# Substitutions in a minibinder against the DNA polymerase III chi subunit

The target is the chi subunit of DNA polymerase III from Neisseriaceae, possibly a single domain of it. The site spans a helix, a short strand and the adjoining loops.

Target sequence: MPKATFYTHVAQVPIFTCCLIARAIRDGGRILVWSDSFGQLQELDKMLWQYEAESFIPHEIWETEEAMPSEPSVLLACGGNLPRIPEGMTVLNLSDGFWNTAPVLPARVLEIVGNSLEDLADARERFTAYRRSGFAIEHHGMEGKA

Starting minibinder, 74 residues: MSEAEVRRLLEEARREMRRAVRELESLDAIIDALRGILKKYRRKLGNEAEVTRRFFAVVPEARARMVRVMAARR

The two are predicted to dock like this:
Amino acid sequence: MPKATFYTHVAQVPIFTCCLIARAIRDGGRILVWSDSFGQLQELDKMLWQYEAESFIPHEIWETEEAMPSEPSVLLACGGNLPRIPEGMTVLNLSDGFWNTAPVLPARVLEIVGNSLEDLADARERFTAYRRSGFAIEHHGMEGKA
Amino acid sequence: MSEAEVRRLLEEARREMRRAVRELESLDAIIDALRGILKKYRRKLGNEAEVTRRFFAVVPEARARMVRVMAARR
């Protein structure tokens, strides 16, 4: 059963994204970070290079026209269509994409939502779609935390 | 690709990253250079999982050096 975890009212989405990536790979899993914007990926790439002074998070921008590499554990990508992913992969969704419609359902979707009313409304639509598609849902309001 | 060629490419990448950290003055310039070096050698080394893991293990050394150099320049 796929899982969807929503983090809402996140004060600093880019920093929180790095934190979740670091946590996800600590557990030994693979993570795809999916965005609507190549510019957002470039900024995240730079932030990951600087995240935590004593460690480096191995990561690469994946061009979805090419076969998905088996390493590193963190891939960053964007595109017009949701890509086919290996079974068991975690997706961190920074896009408007509905991951219940993906060619292969992720084992888990992490949804990071800031404070804008538009983003929160858009996230509610995905929340509803994921629930109707049988995802197990978790929700964490991040007011005053991240 | 032979083990000898892999070792050679990894050592070349290590040297280029060290040079970039030594010679470039700003954090942004260093990071851009390291990203370019990573892309260049990643392409040469291919997608074999064990080789890729060895390659990404080279990067922490360069990053730690970058942090030390930038701290010293303050």

The binder initially rests I31, L34 and L38 of helix 2 against target W49, while its helix 3 meets target F56, P58, E71 and P72. All structures and outcomes described here are computed predictions for the interface, not measurements. Each round modifies the baseline, the best design so far, and substituted positions always belong to the binder.

## Round 1: R to D at position 42, R to H at position 53, V to T at position 67

Predicted affinity decreases sharply, and no reliable binding pose emerges. In the baseline, binder R42 and R53 form salt bridges with target E60 and E71, respectively. Removing both arginines and placing aspartate near these glutamates plausibly turns attraction into repulsion, although the individual effects are unresolved.

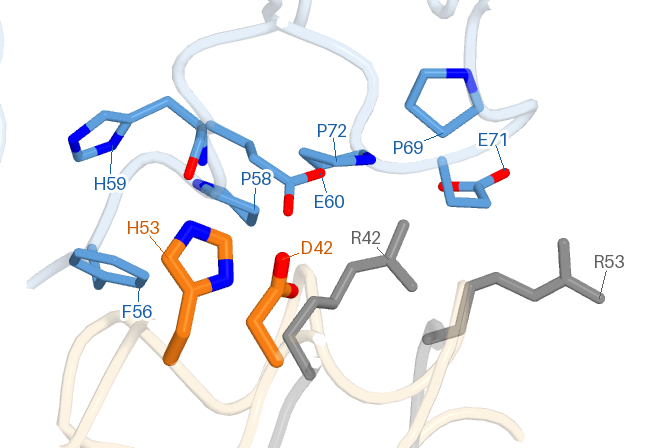
R to D at position 42 and R to H at position 53 are overlaid on the baseline pose near target E60 and E71, with old side chains gray, new ones orange and target residues blue. Only one of the repeated predictions is pictured each time, with dashes for its possible hydrogen bonds; the discussion ignores those that don't recur across predictions.

## Round 2: P to A at position 60

The variant is expected to be a much stronger binder and becomes the baseline. Alanine lies against target F56 as proline did, while binder R63 loses its packing with target A53 and its hydrogen bond to the S55 backbone. These contacts do not explain the gain. Alanine may simply suit helix 3 better, since proline lacks the amide hydrogen used in helical hydrogen bonding.

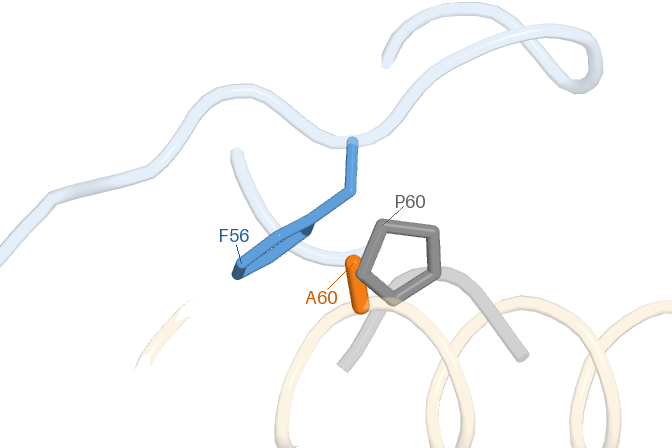
P to A at position 60 is shown beside target F56.

## Round 3: L to F at position 34, K to Y at position 39, R to L at position 63

The predicted effect is strongly negative, leaving the binder's placement uncertain. In the baseline, binder L34 contacts target W49, K39 grazes target E63, and R63 hydrogen-bonds to the target backbone from W49 to A53. A leucine side chain cannot make those bonds, and phenylalanine may crowd W49; either could contribute.

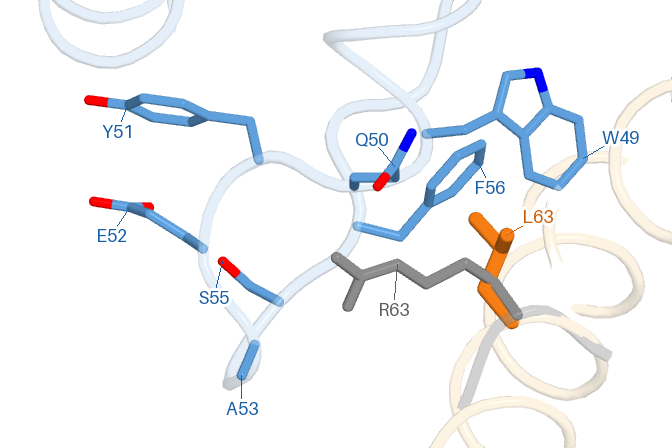
R to L at position 63 is overlaid on the baseline pose near target W49 to A53 and F56.

## Round 4: R to I at position 42

Predicted affinity decreases. Binder R42 forms a salt bridge with target E60 and a hydrogen bond to the E71 backbone, whereas isoleucine only packs against E71. Binder R43 takes over the pairing with E60, perhaps cushioning the loss, but some packing against target W49 and Q50 also disappears.

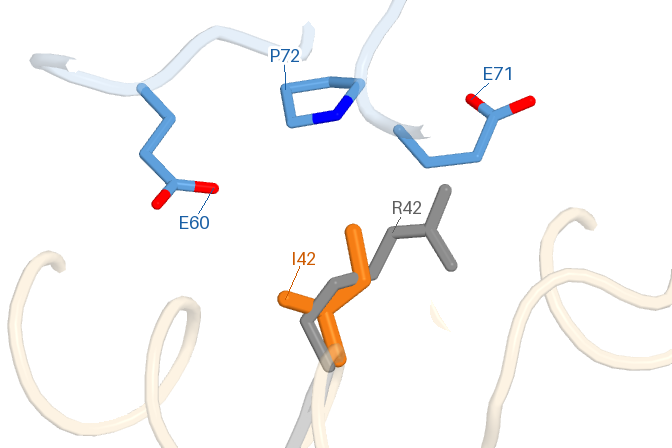
R to I at position 42 appears near target E60, E71 and P72, with the old binder overlaid on the new pose.

## Round 5: L to K at position 27

Predicted affinity is essentially unchanged, and the baseline keeps leucine. Both side chains rest against target Q50, suggesting that the hydrocarbon stem of lysine serves about equally well here.

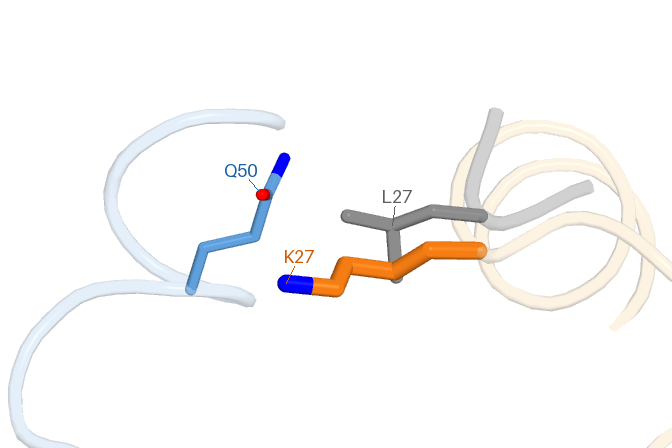
L to K at position 27 is shown beside target Q50.

## Round 6: R to V at position 42

The modelled interface deteriorates markedly. Valine only brushes target E71, losing arginine's salt bridge and hydrogen bond, and packing against target W49, Q50 and E71 thins elsewhere. No replacement bridge to E60 appears, which may explain why valine fares worse than isoleucine.

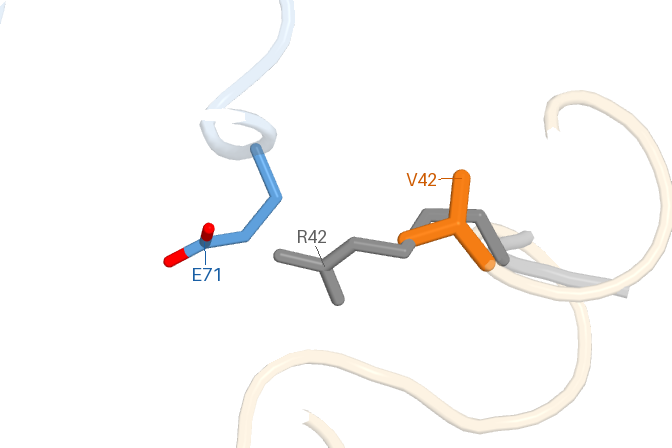
R to V at position 42 appears near target E71, with the old binder overlaid on the new pose.

## Round 7: L to P at position 38, N to F at position 47, A to D at position 49

This combination is expected to be a much weaker binder and has no dependable pose. In the baseline, binder L38 contacts target W49, N47 contacts target P69, and A49 skims target S70 and E71. Proline may distort helix 2 and aspartate may repel E71, but neither is tested alone.

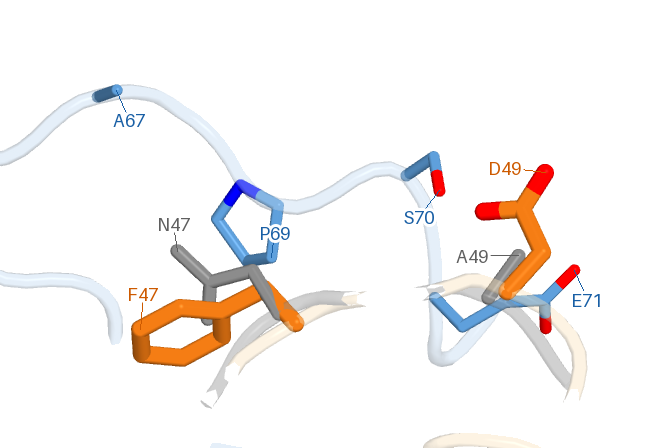
N to F at position 47 and A to D at position 49 are overlaid on the baseline pose near target A67, P69, S70 and E71.

## Round 8: R to S at position 35, T to S at position 52, R to H at position 63

The modelled interface improves greatly, and all three substitutions join A60 in the baseline. At position 35, arginine's packing and salt bridge to target D45 give way to serine hydrogen bonds with D45 and W49. Binder S52 preserves threonine's contact with target E71. Binder H63 still packs against target W49 and F56, but of arginine's backbone hydrogen bonds it retains only that to W49.

Elsewhere, binder L38 gains contact with target E60, R42 with target P69, and N47 with the target A67 backbone, while binder R53 loses its salt bridge. The smaller side chains may let the helices settle closer, though the credit belongs to the set.

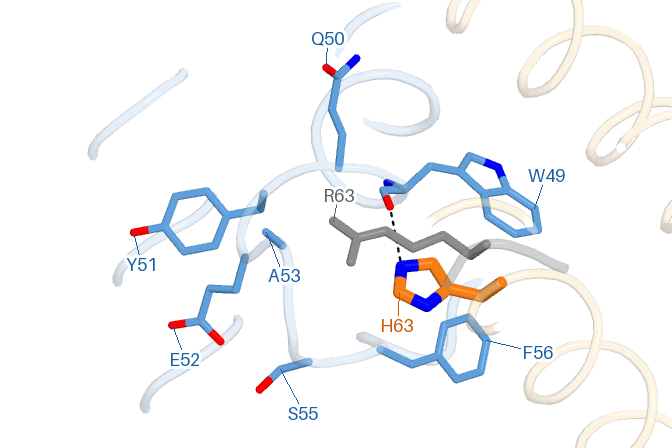
R to H at position 63 is shown with target W49 to A53, S55 and F56.

## Round 9: L to Y at position 38, R to G at position 42, F to Y at position 56

Predicted affinity decreases steeply. Glycine keeps none of arginine's contacts, and binder Y56 holds target P58 and P72 but loses target F56, H59 and E71. Binder S35 also loses its hydrogen bonds. New interactions, including a hydrogen bond from binder Y38 to the target H59 backbone, apparently cannot compensate. The result fits the earlier losses at position 42 without isolating that cause.

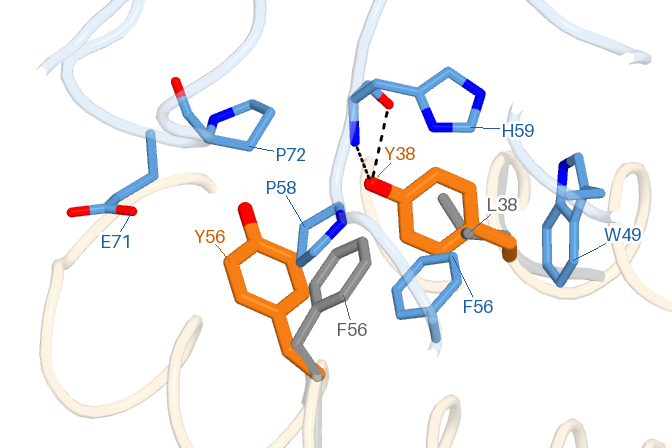
F to Y at position 56 and L to Y at position 38 appear near target W49, F56, P58, H59 and P72, with the old binder overlaid on the new pose.

## Round 10: D to Q at position 32, L to D at position 34, L to N at position 38

The predicted effect is large and negative, with no convincing complex. In the baseline, binder D32 pairs with target K46 and both leucines cover target W49. The substitutions remove that charge pair and put polar groups where the indole ring probably prefers hydrocarbon.

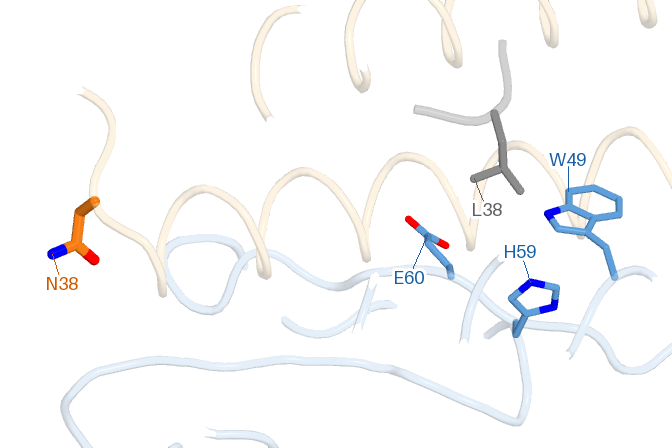
L to N at position 38 is overlaid on the baseline pose near target W49, H59 and E60.

## Round 11: M to Q at position 70

The predicted effect is neutral, so methionine stays. Neither residue makes a persistent contact with the target, consistent with a position outside the interface.

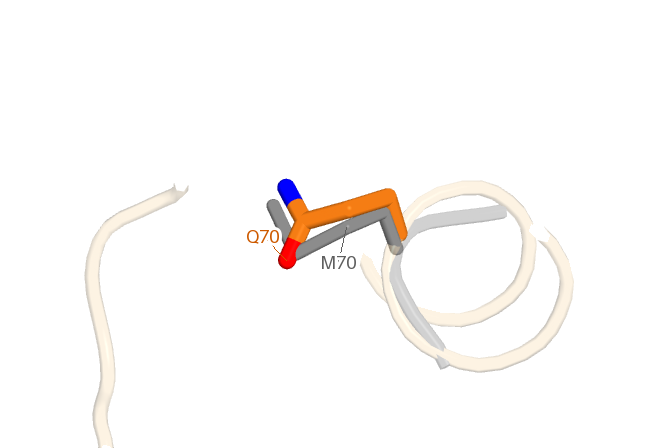
M to Q at position 70 is shown with no target residue close enough to draw.

## Round 12: I to H at position 31, R to N at position 43, F to N at position 56

A far weaker binder is expected, and its pose is uncertain. In the baseline, binder I31 meets target K46, W49 and Q50, R43 pairs with target E63, and F56 lies among target F56, P58, H59, E71 and P72. Losing hydrophobic bulk on both helices along with a salt bridge is a likely explanation.

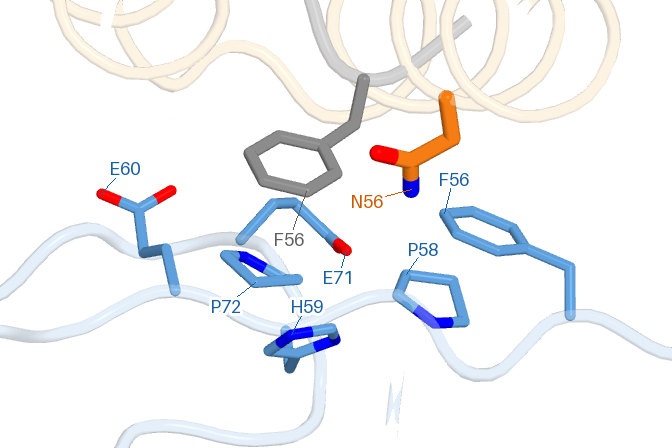
F to N at position 56 is shown among target F56, P58, H59, E60, E71 and P72.

## Round 13: L to V at position 34, N to F at position 47, S to K at position 52

The modelled interface deteriorates substantially. Valine still reaches target W49, and lysine adds a salt bridge to target E60 and a hydrogen bond to the E71 backbone. However, phenylalanine loses asparagine's hold on target A67 and P69, and binder I31, S35 and L38 shed contacts. These losses seem to outweigh the new charge pair.

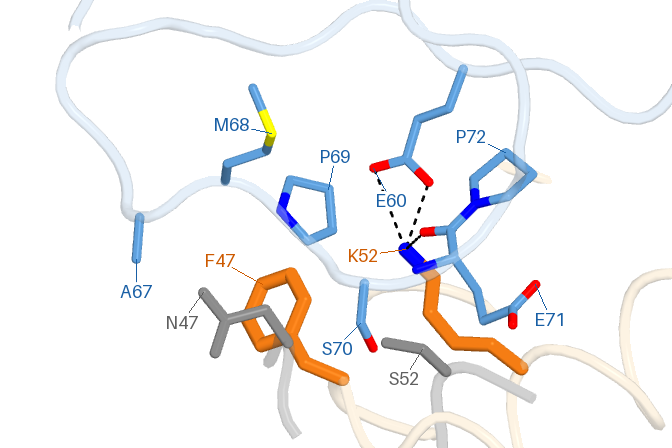
S to K at position 52 and N to F at position 47 are shown with target E60 and A67 to P72.

## Round 14: H to L at position 63

Predicted affinity decreases greatly, and the binder cannot be placed reliably. Histidine, like arginine before it, combines packing against target W49 and F56 with hydrogen bonding to the target backbone. Leucine offers only packing, so this single substitution suggests that the hydrogen bond matters, though shape may also contribute.

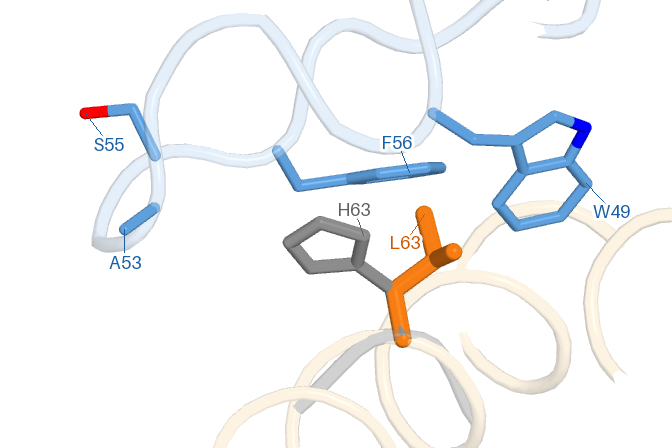
H to L at position 63 is overlaid on the baseline pose near target W49, A53, S55 and F56.

## Round 15: S to K at position 35, N to D at position 47, R to Y at position 53

Together these have a strongly negative predicted effect. Lysine exchanges serine's hydrogen bonds for a salt bridge to target D45 and packing against W49, resembling the original arginine. Aspartate keeps contact with target P69 but trades the A67 hydrogen bond for a backbone one to S70. Position 53 remains marginal, while binder I31, L38 and R42 lose some packing, possibly because the longer residue at 35 shifts helix 2.

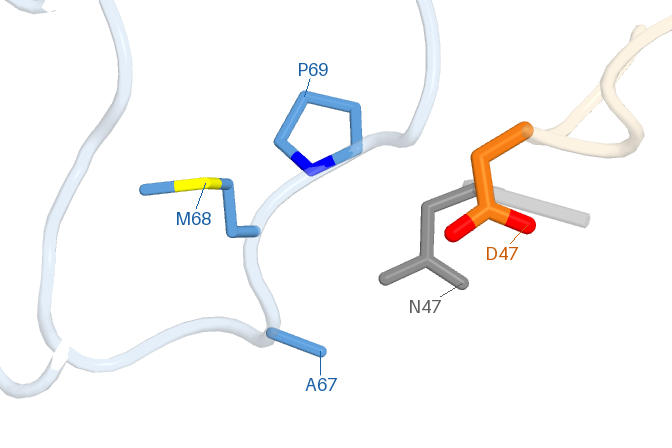
N to D at position 47 is shown beside target A67, M68 and P69.

## Round 16: R to K at position 42, N to W at position 47, H to V at position 63

The variant is expected to be a much weaker binder, with no trustworthy pose. All three original side chains hydrogen-bond to the target backbone, at E71, A67 and W49 respectively. Lysine preserves charge but not arginine's geometry, tryptophan is far bulkier than asparagine, and valine lacks a polar group. Any of these could contribute.

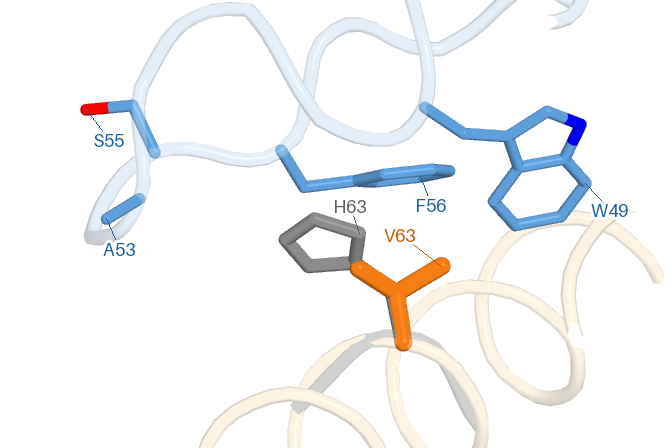
H to V at position 63 is overlaid on the baseline pose near target W49, A53, S55 and F56.

## Resulting design

The best design is that of round 8, with far higher predicted affinity than the start and a confidently modelled interface. It carries R to S at position 35, T to S at position 52, P to A at position 60 and R to H at position 63.

Final sequence: MSEAEVRRLLEEARREMRRAVRELESLDAIIDALSGILKKYRRKLGNEAEVSRRFFAVVAEAHARMVRVMAARR

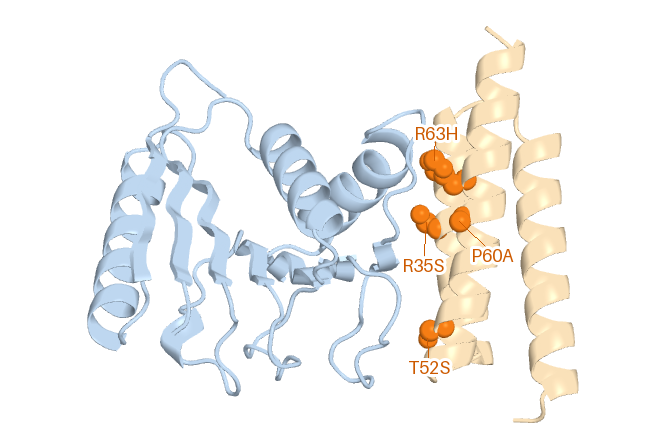
The whole complex shows the target in pale blue and the binder in pale orange, with side chains that differ from the start as orange spheres.

## What the predictions favor

The predictions favor hydrophobic binder residues at 31, 34, 38 and 59 around target W49, and phenylalanine at 56 against target P58 and P72, although this rests on contacts and combined substitutions. Single substitutions support arginine at 42 to reach target E60 and the E71 backbone, alanine over proline at 60, and a residue at 63 that both packs and hydrogen-bonds, such as histidine.

Less directly, they favor small polar binder residues at 35, 47 and 52. The best model also pairs binder D32 with target K46, and binder K39 and R43 with target E63. Binder positions 27 and 70 tolerate the changes tried. The predictions argue against proline within the contacting helices, aliphatic residues at 42 or 63, and polar replacements in the hydrophobic patch, and an added salt bridge does not reliably offset lost packing and hydrogen bonds.